The surface we are looking at belongs to a PaaI family thioesterase from Halobacillus. It is a patch of short helices and loops, bordered by strands, and a 63-residue minibinder covers it mainly with its second and third helices. Every structure and outcome here comes from computer prediction, not from an assay.

Here is the target: MRSSSSFFAHIGFNKQIDENGRLVLNLPITKELLTETGDIPTGLFSTMLDIIIGSTIAEEVQQSTSTLSLNLHYFNLKNLGPYTSTASITYRDNKIITGEGIIRNTHGEIAAKAAGTFKILSPATEGR

And here is the starting binder: DEYERLLKEAKELAERAKKSKKPNSSFGSNFALRYEFISEVVKEKNLELIKAFIEDAKEFLNQ

Predicted structure:
């Protein structure tokens, strides 16, 4: 049987549902994930934010989504793992949904944020 | 050598995924984010991660 994603499994992303039914993405940090200076690569946070926002929207609408745009802000790239991430929906317009995501470090401080626009992938496409 | 070859392959796959003509899909943008990540990690500590990326990207492109 084919693995769904060996890349995400290798990184160590862990999805959980919290007590309120909200998706939480956890990431403990190993040395293999760091830059030469021992910092968090921006691409790691960008990937993480894309996943949590997209998954949060997909869970809400019960359909697959795809990212149309993502605007990222990095506040602290010092390795202060483990990290947690959550997201919320900010606007809906039928086929287009926007969301925001936050990554918090081990101290609960915001390390990065993103805002994104996502398209719902409908199996019954009237709007070809 | 092995690192450089694999990283070059990963870059090419990320570009192909971004340009993919799959209907109603922009999944290729996530592969670009993943590529940025792997390009920033310490050389040679990253070989298994690059291989995992390549596996996933090829799977996406073959759908």
């Amino acid at each position: 049987m084919r693995s769904s994603s060996s890349f995400f499994a290798h990184i160590g992303f862990n999805k959980q549902i919290d007590e309120n039914g909200r998706l939480v993405l956890n990431l403990p940090i190993t040395k293999e994930l760091l830059t030469e200076t021992g910092d968090i690569p921006t691409g790691l946070f960008s990937t993480m934010l894309d996943i949590i926002i997209g998954s949060t929207i997909a869970e809400e609408v019960q359909q697959s989504t795809s990212t149309l745009s993502l605007n990222l802000h990095y506040f602290n790239l010092k390795n202060l793992g483990p990290y947690t991430s959550t997201a919320s929906i900010t606007y809906r317009d039928n086929k287009i949904i926007t969301g925001e995501g936050i990554i918090r470090n081990t101290h609960g401080e915001i390390a990065a944020k993103a805002a994104g626009t996502f398209k719902i992938l409908s199996p019954a496409t009237e709007g070809r | 050598d092995e690192y450089e070859r694999l990283l070059k392959e990963a870059k090419e796959l990320a570009e192909r995924a971004k340009k993919s003509k799959k209907p109603n899909s922009s999944f290729g943008s996530n592969f670009a984010l993943r590529y940025e990540f792997i390009s920033e990690v310490v050389k040679e500590k990253n070989l298994e991660l690059i291989k995992a990326f390549i596996e996933d990207a090829k799977e996406f492109l073959n759908q």

Each mutant changes one binder residue and is compared with the parent sequence, meaning the best design so far.

## Mutant 1: Glu40Met

We begin in the binder's second helix. Glu40 rests on target Pro41 and hydrogen-bonds to the backbone of Thr42 and Gly43, as well as to the Thr42 side chain. With methionine here, the predicted grip loosens. The Pro41 contact survives, but the hydrogen bonds vanish, probably leaving those polar groups poorly partnered.

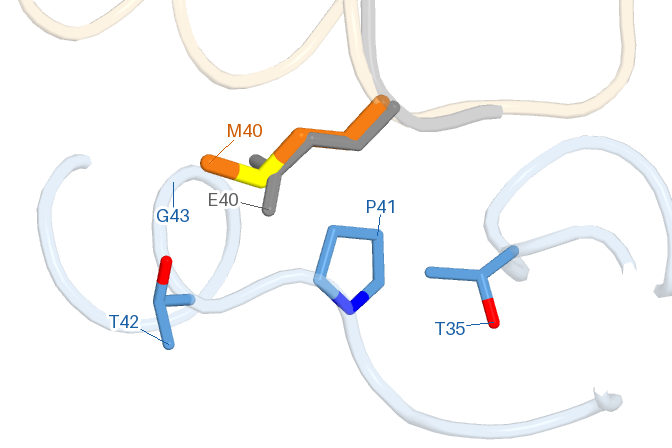
Glu40Met beside target Thr35, Pro41, Thr42 and Gly43, with the old side chain gray, the new one orange and the target blue. Throughout, dashed lines are the polar contacts of just the one model drawn; the text goes by what most predictions agree on, which may be fewer bonds.

## Mutant 2: Ile38Met

Ile38, in the same helix, leans on target Phe7. The modelled interaction suffers when it becomes methionine. Phe7 is still touched, but a backbone hydrogen bond between binder Val42 and target Leu34 disappears. Perhaps the stiffer, branched isoleucine holds the neighboring loop in place better.

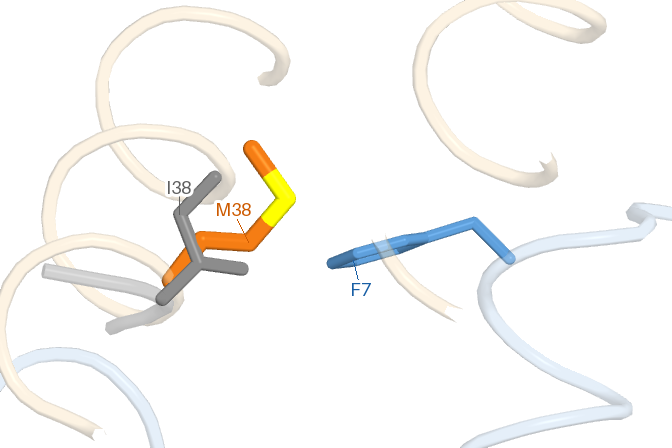
Ile38Met beside target Phe7.

## Mutant 3: Val42Asn

In that loop, Val42 pairs its backbone with target Leu34 and lies against Glu36. Val42Asn yields a binder predicted to hold on about as firmly as the parent sequence. Both contacts persist, suggesting that the backbone matters more here than the side chain. We keep valine.

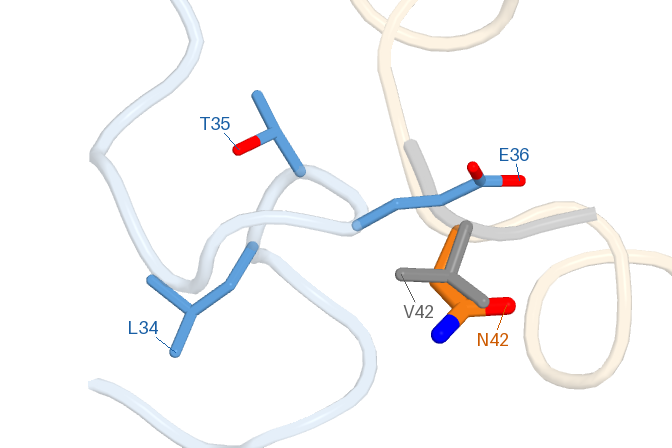
Val42Asn beside target Leu34, Thr35 and Glu36.

## Mutant 4: Val41Ile

Next door, binder Val41 touches target Leu33. The model says Val41Ile leaves the interface about as strong as before. The extra carbon reaches target Leu34 as well, apparently to little advantage, so valine stays.

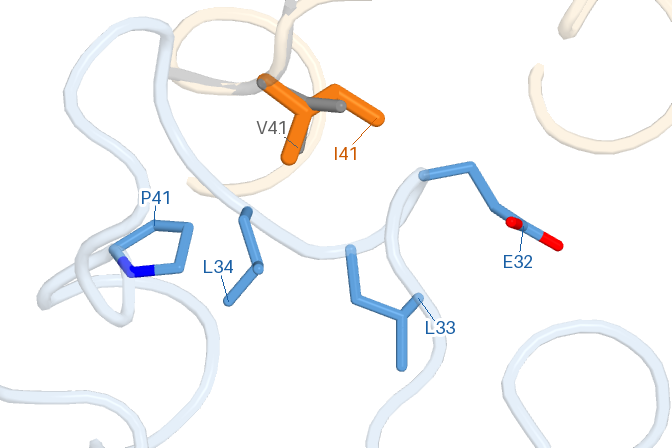
Val41Ile beside target Glu32, Leu33, Leu34 and Pro41.

## Mutant 5: Leu33Gln

The binder's own Leu33, in the second helix, sits against target Ser46, Thr47 and Asp50. Introducing glutamine impairs predicted binding. It gains a hydrogen bond to Ser46 but gives up the packing. Although these neighbors are polar, a snug nonpolar fit seems worth more.

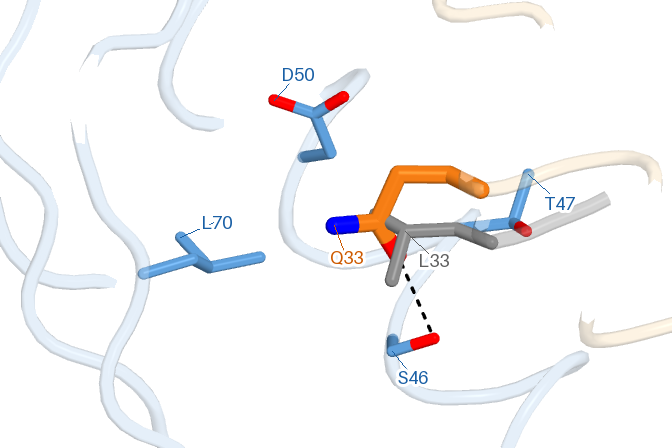
Leu33Gln beside target Ser46, Thr47, Asp50 and Leu70.

## Mutant 6: Leu49Ala

In the third helix, Leu49 covers target Phe7 and His10. Leu49Ala disfavors binding in the prediction. Alanine hardly reaches either ring, which probably leaves a gap where leucine buried their surfaces.

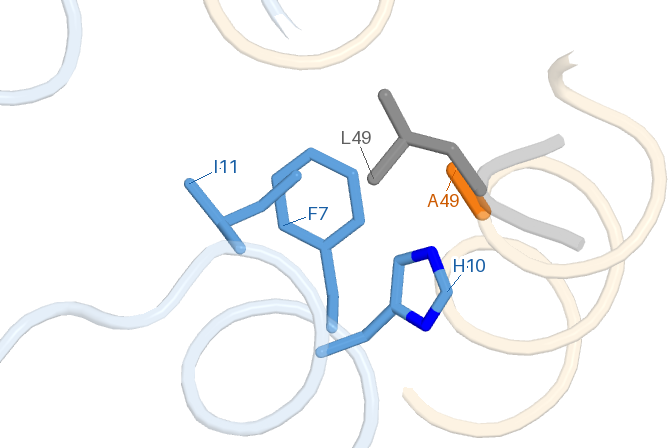
Leu49Ala beside target Phe7, His10 and Ile11.

## Mutant 7: Arg34Ile

Back in the second helix, Arg34 lies along target Phe7 and Phe8. With isoleucine, the predicted grip loosens sharply. The binder can no longer be placed with confidence, so we have no contacts to interpret. Plausibly, a short, branched side chain cannot replace arginine's long reach across the rings.

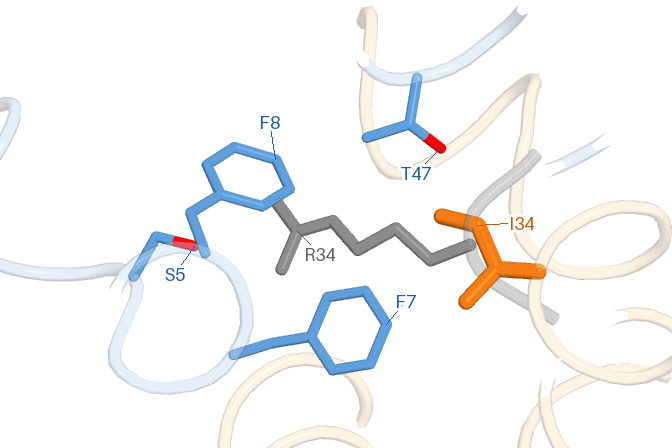
Arg34Ile with target Ser5, Phe7, Phe8 and Thr47.

## Mutant 8: Phe53Met

Phe53, in the third helix, also meets target Phe7. The computed interaction suffers on changing it to methionine. The contact remains, so the contacts alone offer no explanation, though a rigid ring may fit better than a flexible chain.

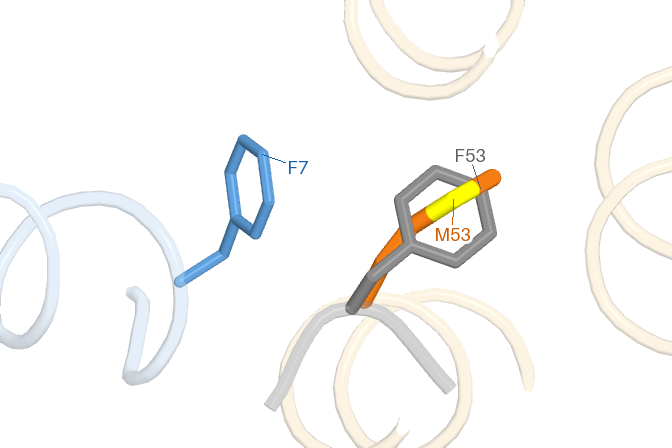
Phe53Met beside target Phe7.

## Mutant 9: Arg34His

We return to Arg34 and its partners, target Phe7 and Phe8. Arg34His yields a binder expected to grip less firmly. Histidine touches both rings and target Thr47, and binder Ala52 picks up target His10. However, binder Phe37 loses target Leu33, and binder Val42 loses its backbone bond. As with isoleucine, the shorter side chain may be unable to support the original seating.

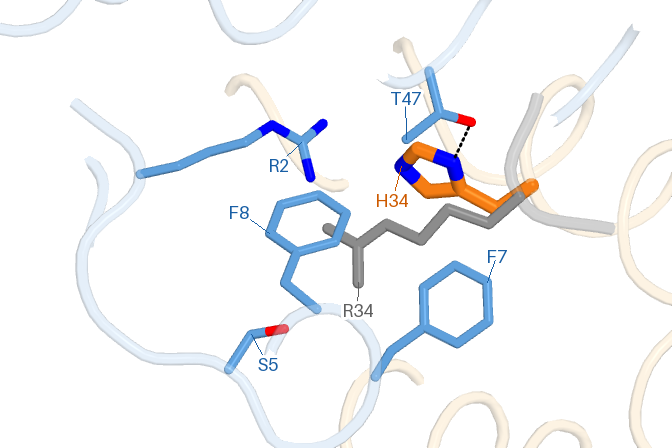
Arg34His beside target Arg2, Ser5, Phe7, Phe8 and Thr47.

## Mutant 10: Glu40Gln

Glu40, you recall, touches target Pro41 and hydrogen-bonds to Thr42 and Gly43. The model says Glu40Gln strengthens the interface. Glutamine keeps all those contacts, while target His10 trades binder Leu49 for Ala52. The likely advantage is keeping the hydrogen bonds that methionine lacked without the cost of burying a charge. This becomes the parent sequence.

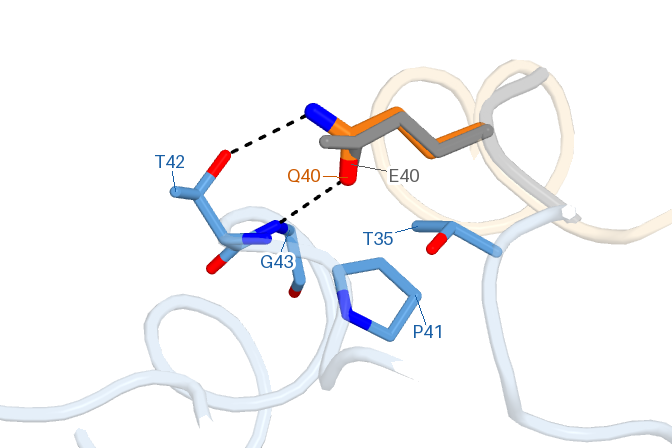
Glu40Gln beside target Thr35, Pro41, Thr42 and Gly43.

## Mutant 11: Ala52Tyr

Ala52, in the third helix, now touches target Ser6, Phe7 and His10. Introducing tyrosine has essentially no effect on predicted binding. It meets the same three residues, so there seems to be room for a ring but little reward. Alanine stays.

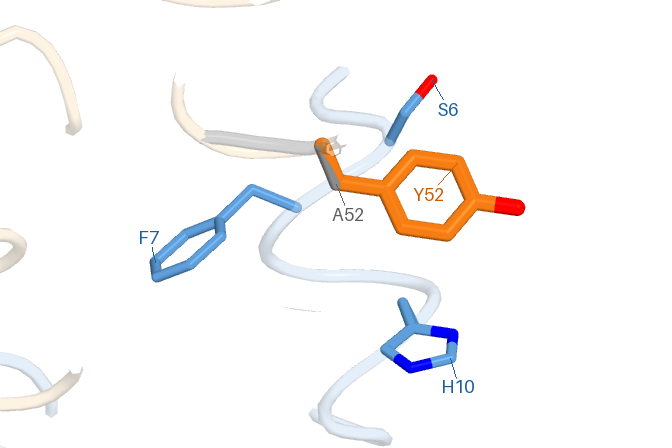
Ala52Tyr beside target Ser6, Phe7 and His10.

## Mutant 12: Phe37Tyr

From the second helix, Phe37 nestles among target Phe7, Ile11, Leu33, Pro41, Gly43 and Leu44. Phe37Tyr strongly disfavors binding in the model. The ring keeps its neighbors, and the hydroxyl bonds to the backbone of target Leu33. Around it, contacts rearrange: binder Val41 and Ala52 each lose one, while Lys45, Glu48 and Leu49 each gain one. This largely hydrophobic pocket probably accommodates the hydroxyl poorly, despite the hydrogen bond.

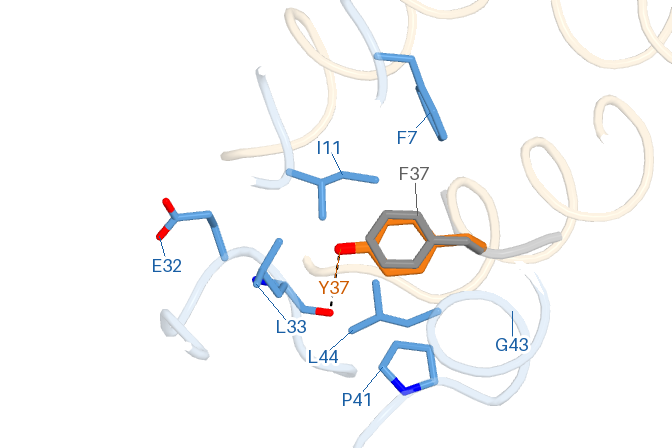
Phe37Tyr among target Phe7, Ile11, Glu32, Leu33, Pro41, Gly43 and Leu44.

## Mutant 13: Phe27Asp

Phe27 sits in the loop before the binder's second helix and has no lasting contact with the target. With aspartate, the predicted grip tightens. Asp27 has no consistent partner either, but binder Leu33 packs against target Thr47, and the backbone of binder Arg34 hydrogen-bonds to that threonine. The benefit may be indirect, through how the loop positions the helix. We carry Asp27 forward alongside Gln40.

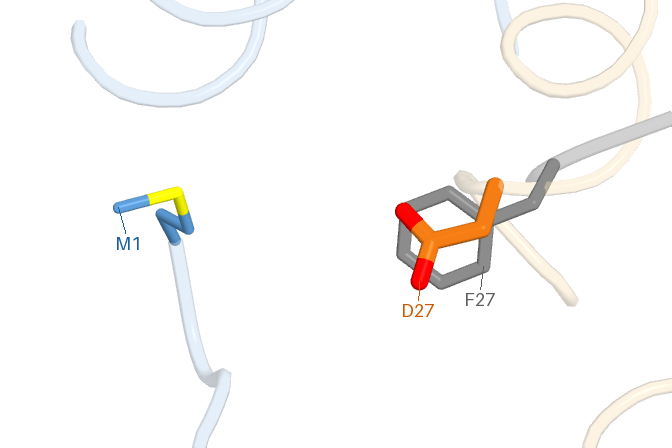
Phe27Asp with target Met1.

## Mutant 14: Gly28Ile

Its neighbor Gly28 also lacks a regular partner on the target. The modelled interaction suffers with Gly28Ile. Isoleucine finds no partner, and binder Leu33 and Arg34 lose their hold on target Thr47. The loop may need a backbone shape that glycine adopts easily and isoleucine resists.

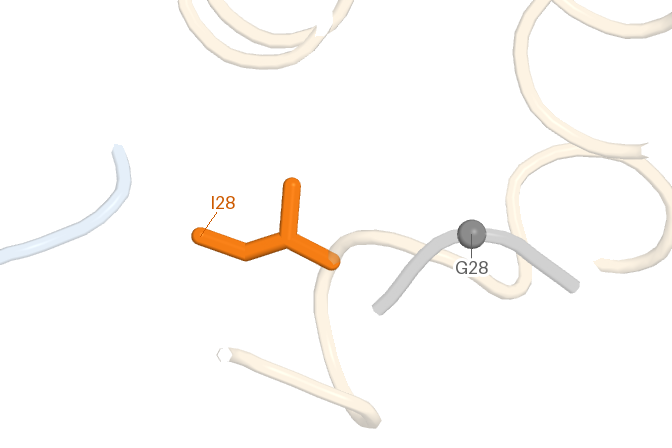
Gly28Ile, with the old binder laid onto the new pose and no target residue close enough to draw.

## Mutant 15: Leu33Lys

Binder Leu33 lies against target Ser46, Thr47 and Asp50, and its backbone bonds to Thr47. Leu33Lys yields a binder predicted to grip far less firmly. Lysine forms no salt bridge with Asp50 and only grazes target Gly43, Ser46 and Leu70. Binder Arg34 and Asp56 each lose a hydrogen bond too. Together with glutamine, this suggests the site favors nonpolar packing and tolerates a charge particularly badly.

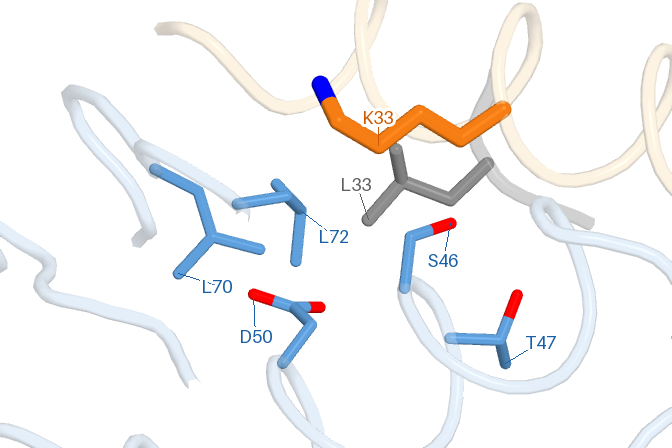
Leu33Lys beside target Ser46, Thr47, Asp50, Leu70 and Leu72.

## Mutant 16: Asn24Gly

In the binder loop, Asn24 just brushes target Ser64. The model says Asn24Gly leaves the interface's strength about the same. Glycine skims target Leu121, Ser122 and Ala124 instead, and neither residue appears to contribute much in this pose. We keep asparagine.

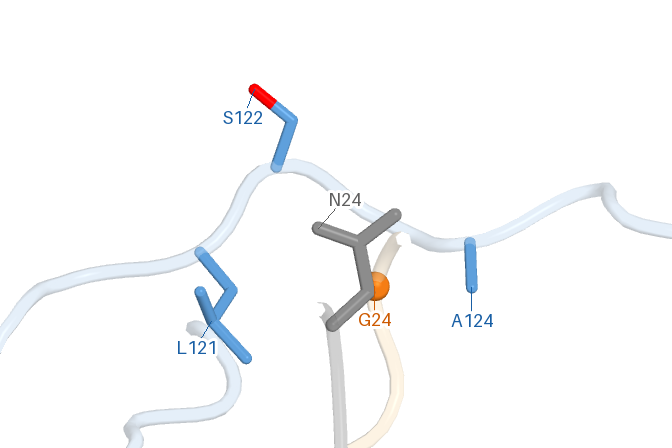
Asn24Gly beside target Leu121, Ser122 and Ala124.

## Mutant 17: Ser26Pro

Ser26, in the same loop, hydrogen-bonds to the backbone of target Thr65. Introducing proline improves predicted binding. The pose shifts, and the Pro26 backbone accepts a hydrogen bond from target Ser55. Binder Pro23 settles against target Ser64 and Leu121, while binder Asn24 pairs backbones with Thr65. In exchange, binder Asn30 lets go of target Asp50, and Leu33 and Arg34 lose contacts with target Thr47. Proline probably stiffens the loop in a shape that suits this edge of the site. It joins the parent sequence.

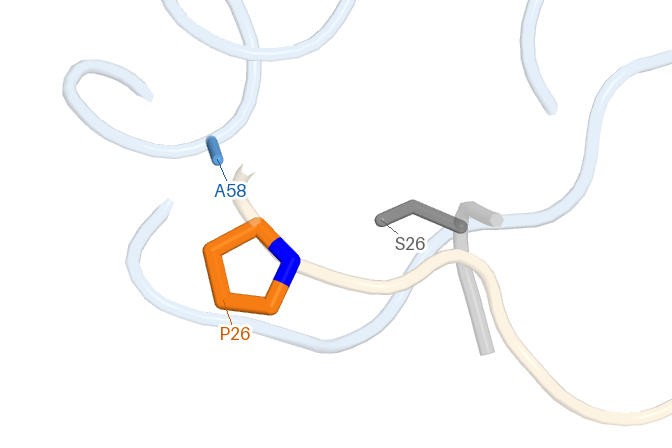
Ser26Pro with target Ala58, the old binder laid onto the new pose.

## Mutant 18: Asp56Trp

In the third helix, Asp56 touches target Ser5 and hydrogen-bonds to it and to the Ser6 backbone. Asp56Trp heavily disfavors computed binding. Tryptophan lies against target Ser4, Phe7 and Phe8 but loses those bonds. Binder Arg34 gains a salt bridge with target Asp50, while binder Pro23 loses target Ser64 and Asn24 loses its bonds to Thr65. Aspartate likely caps the start of the target's helix, a job a bulky ring cannot do.

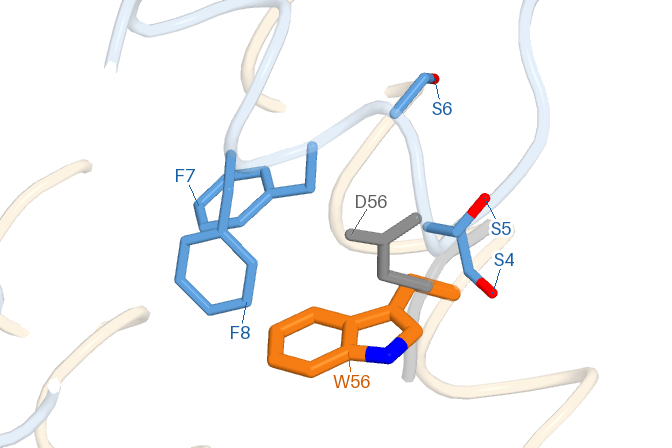
Asp56Trp beside target Ser4, Ser5, Ser6, Phe7 and Phe8.

## What this target wants

The best design combines Ser26Pro, Phe27Asp and Glu40Gln. Its modelled interface is confident, and it is predicted to bind far better than the starting binder.

Its sequence is: DEYERLLKEAKELAERAKKSKKPNSPDGSNFALRYEFISQVVKEKNLELIKAFIEDAKEFLNQ

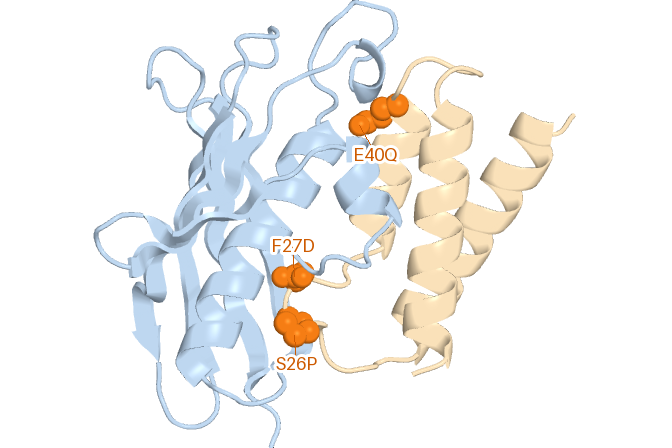
The final complex, with the target pale blue, the binder pale orange and the side chains that differ from the start as orange spheres.

The predictions favor a hydrophobic collar around target Phe7, built from binder Phe37, Ile38, Leu49 and Phe53, together with the long side chain of Arg34. Binder position 37 prefers a ring without a hydroxyl, and position 33 prefers nonpolar leucine even among polar neighbors.

Around that core, they favor well-placed hydrogen bonds: neutral Gln40 against target Thr42 and Gly43, and small, acidic Asp56 at target Ser5 and Ser6. The binder's loop does best with Pro26, Asp27 and Gly28. In the final model, Asp27 forms a salt bridge with target Lys15, and Asn24 bonds to target Thr65 and Thr67. Binder positions 41, 42 and 52 tolerate the changes tried.

The predictions warn against shrinking Leu49, shortening Arg34, putting methionine at 38, 40 or 53, and adding bulk at 28 or 56. They are also strongly against a hydroxyl at 37 or a lysine at 33.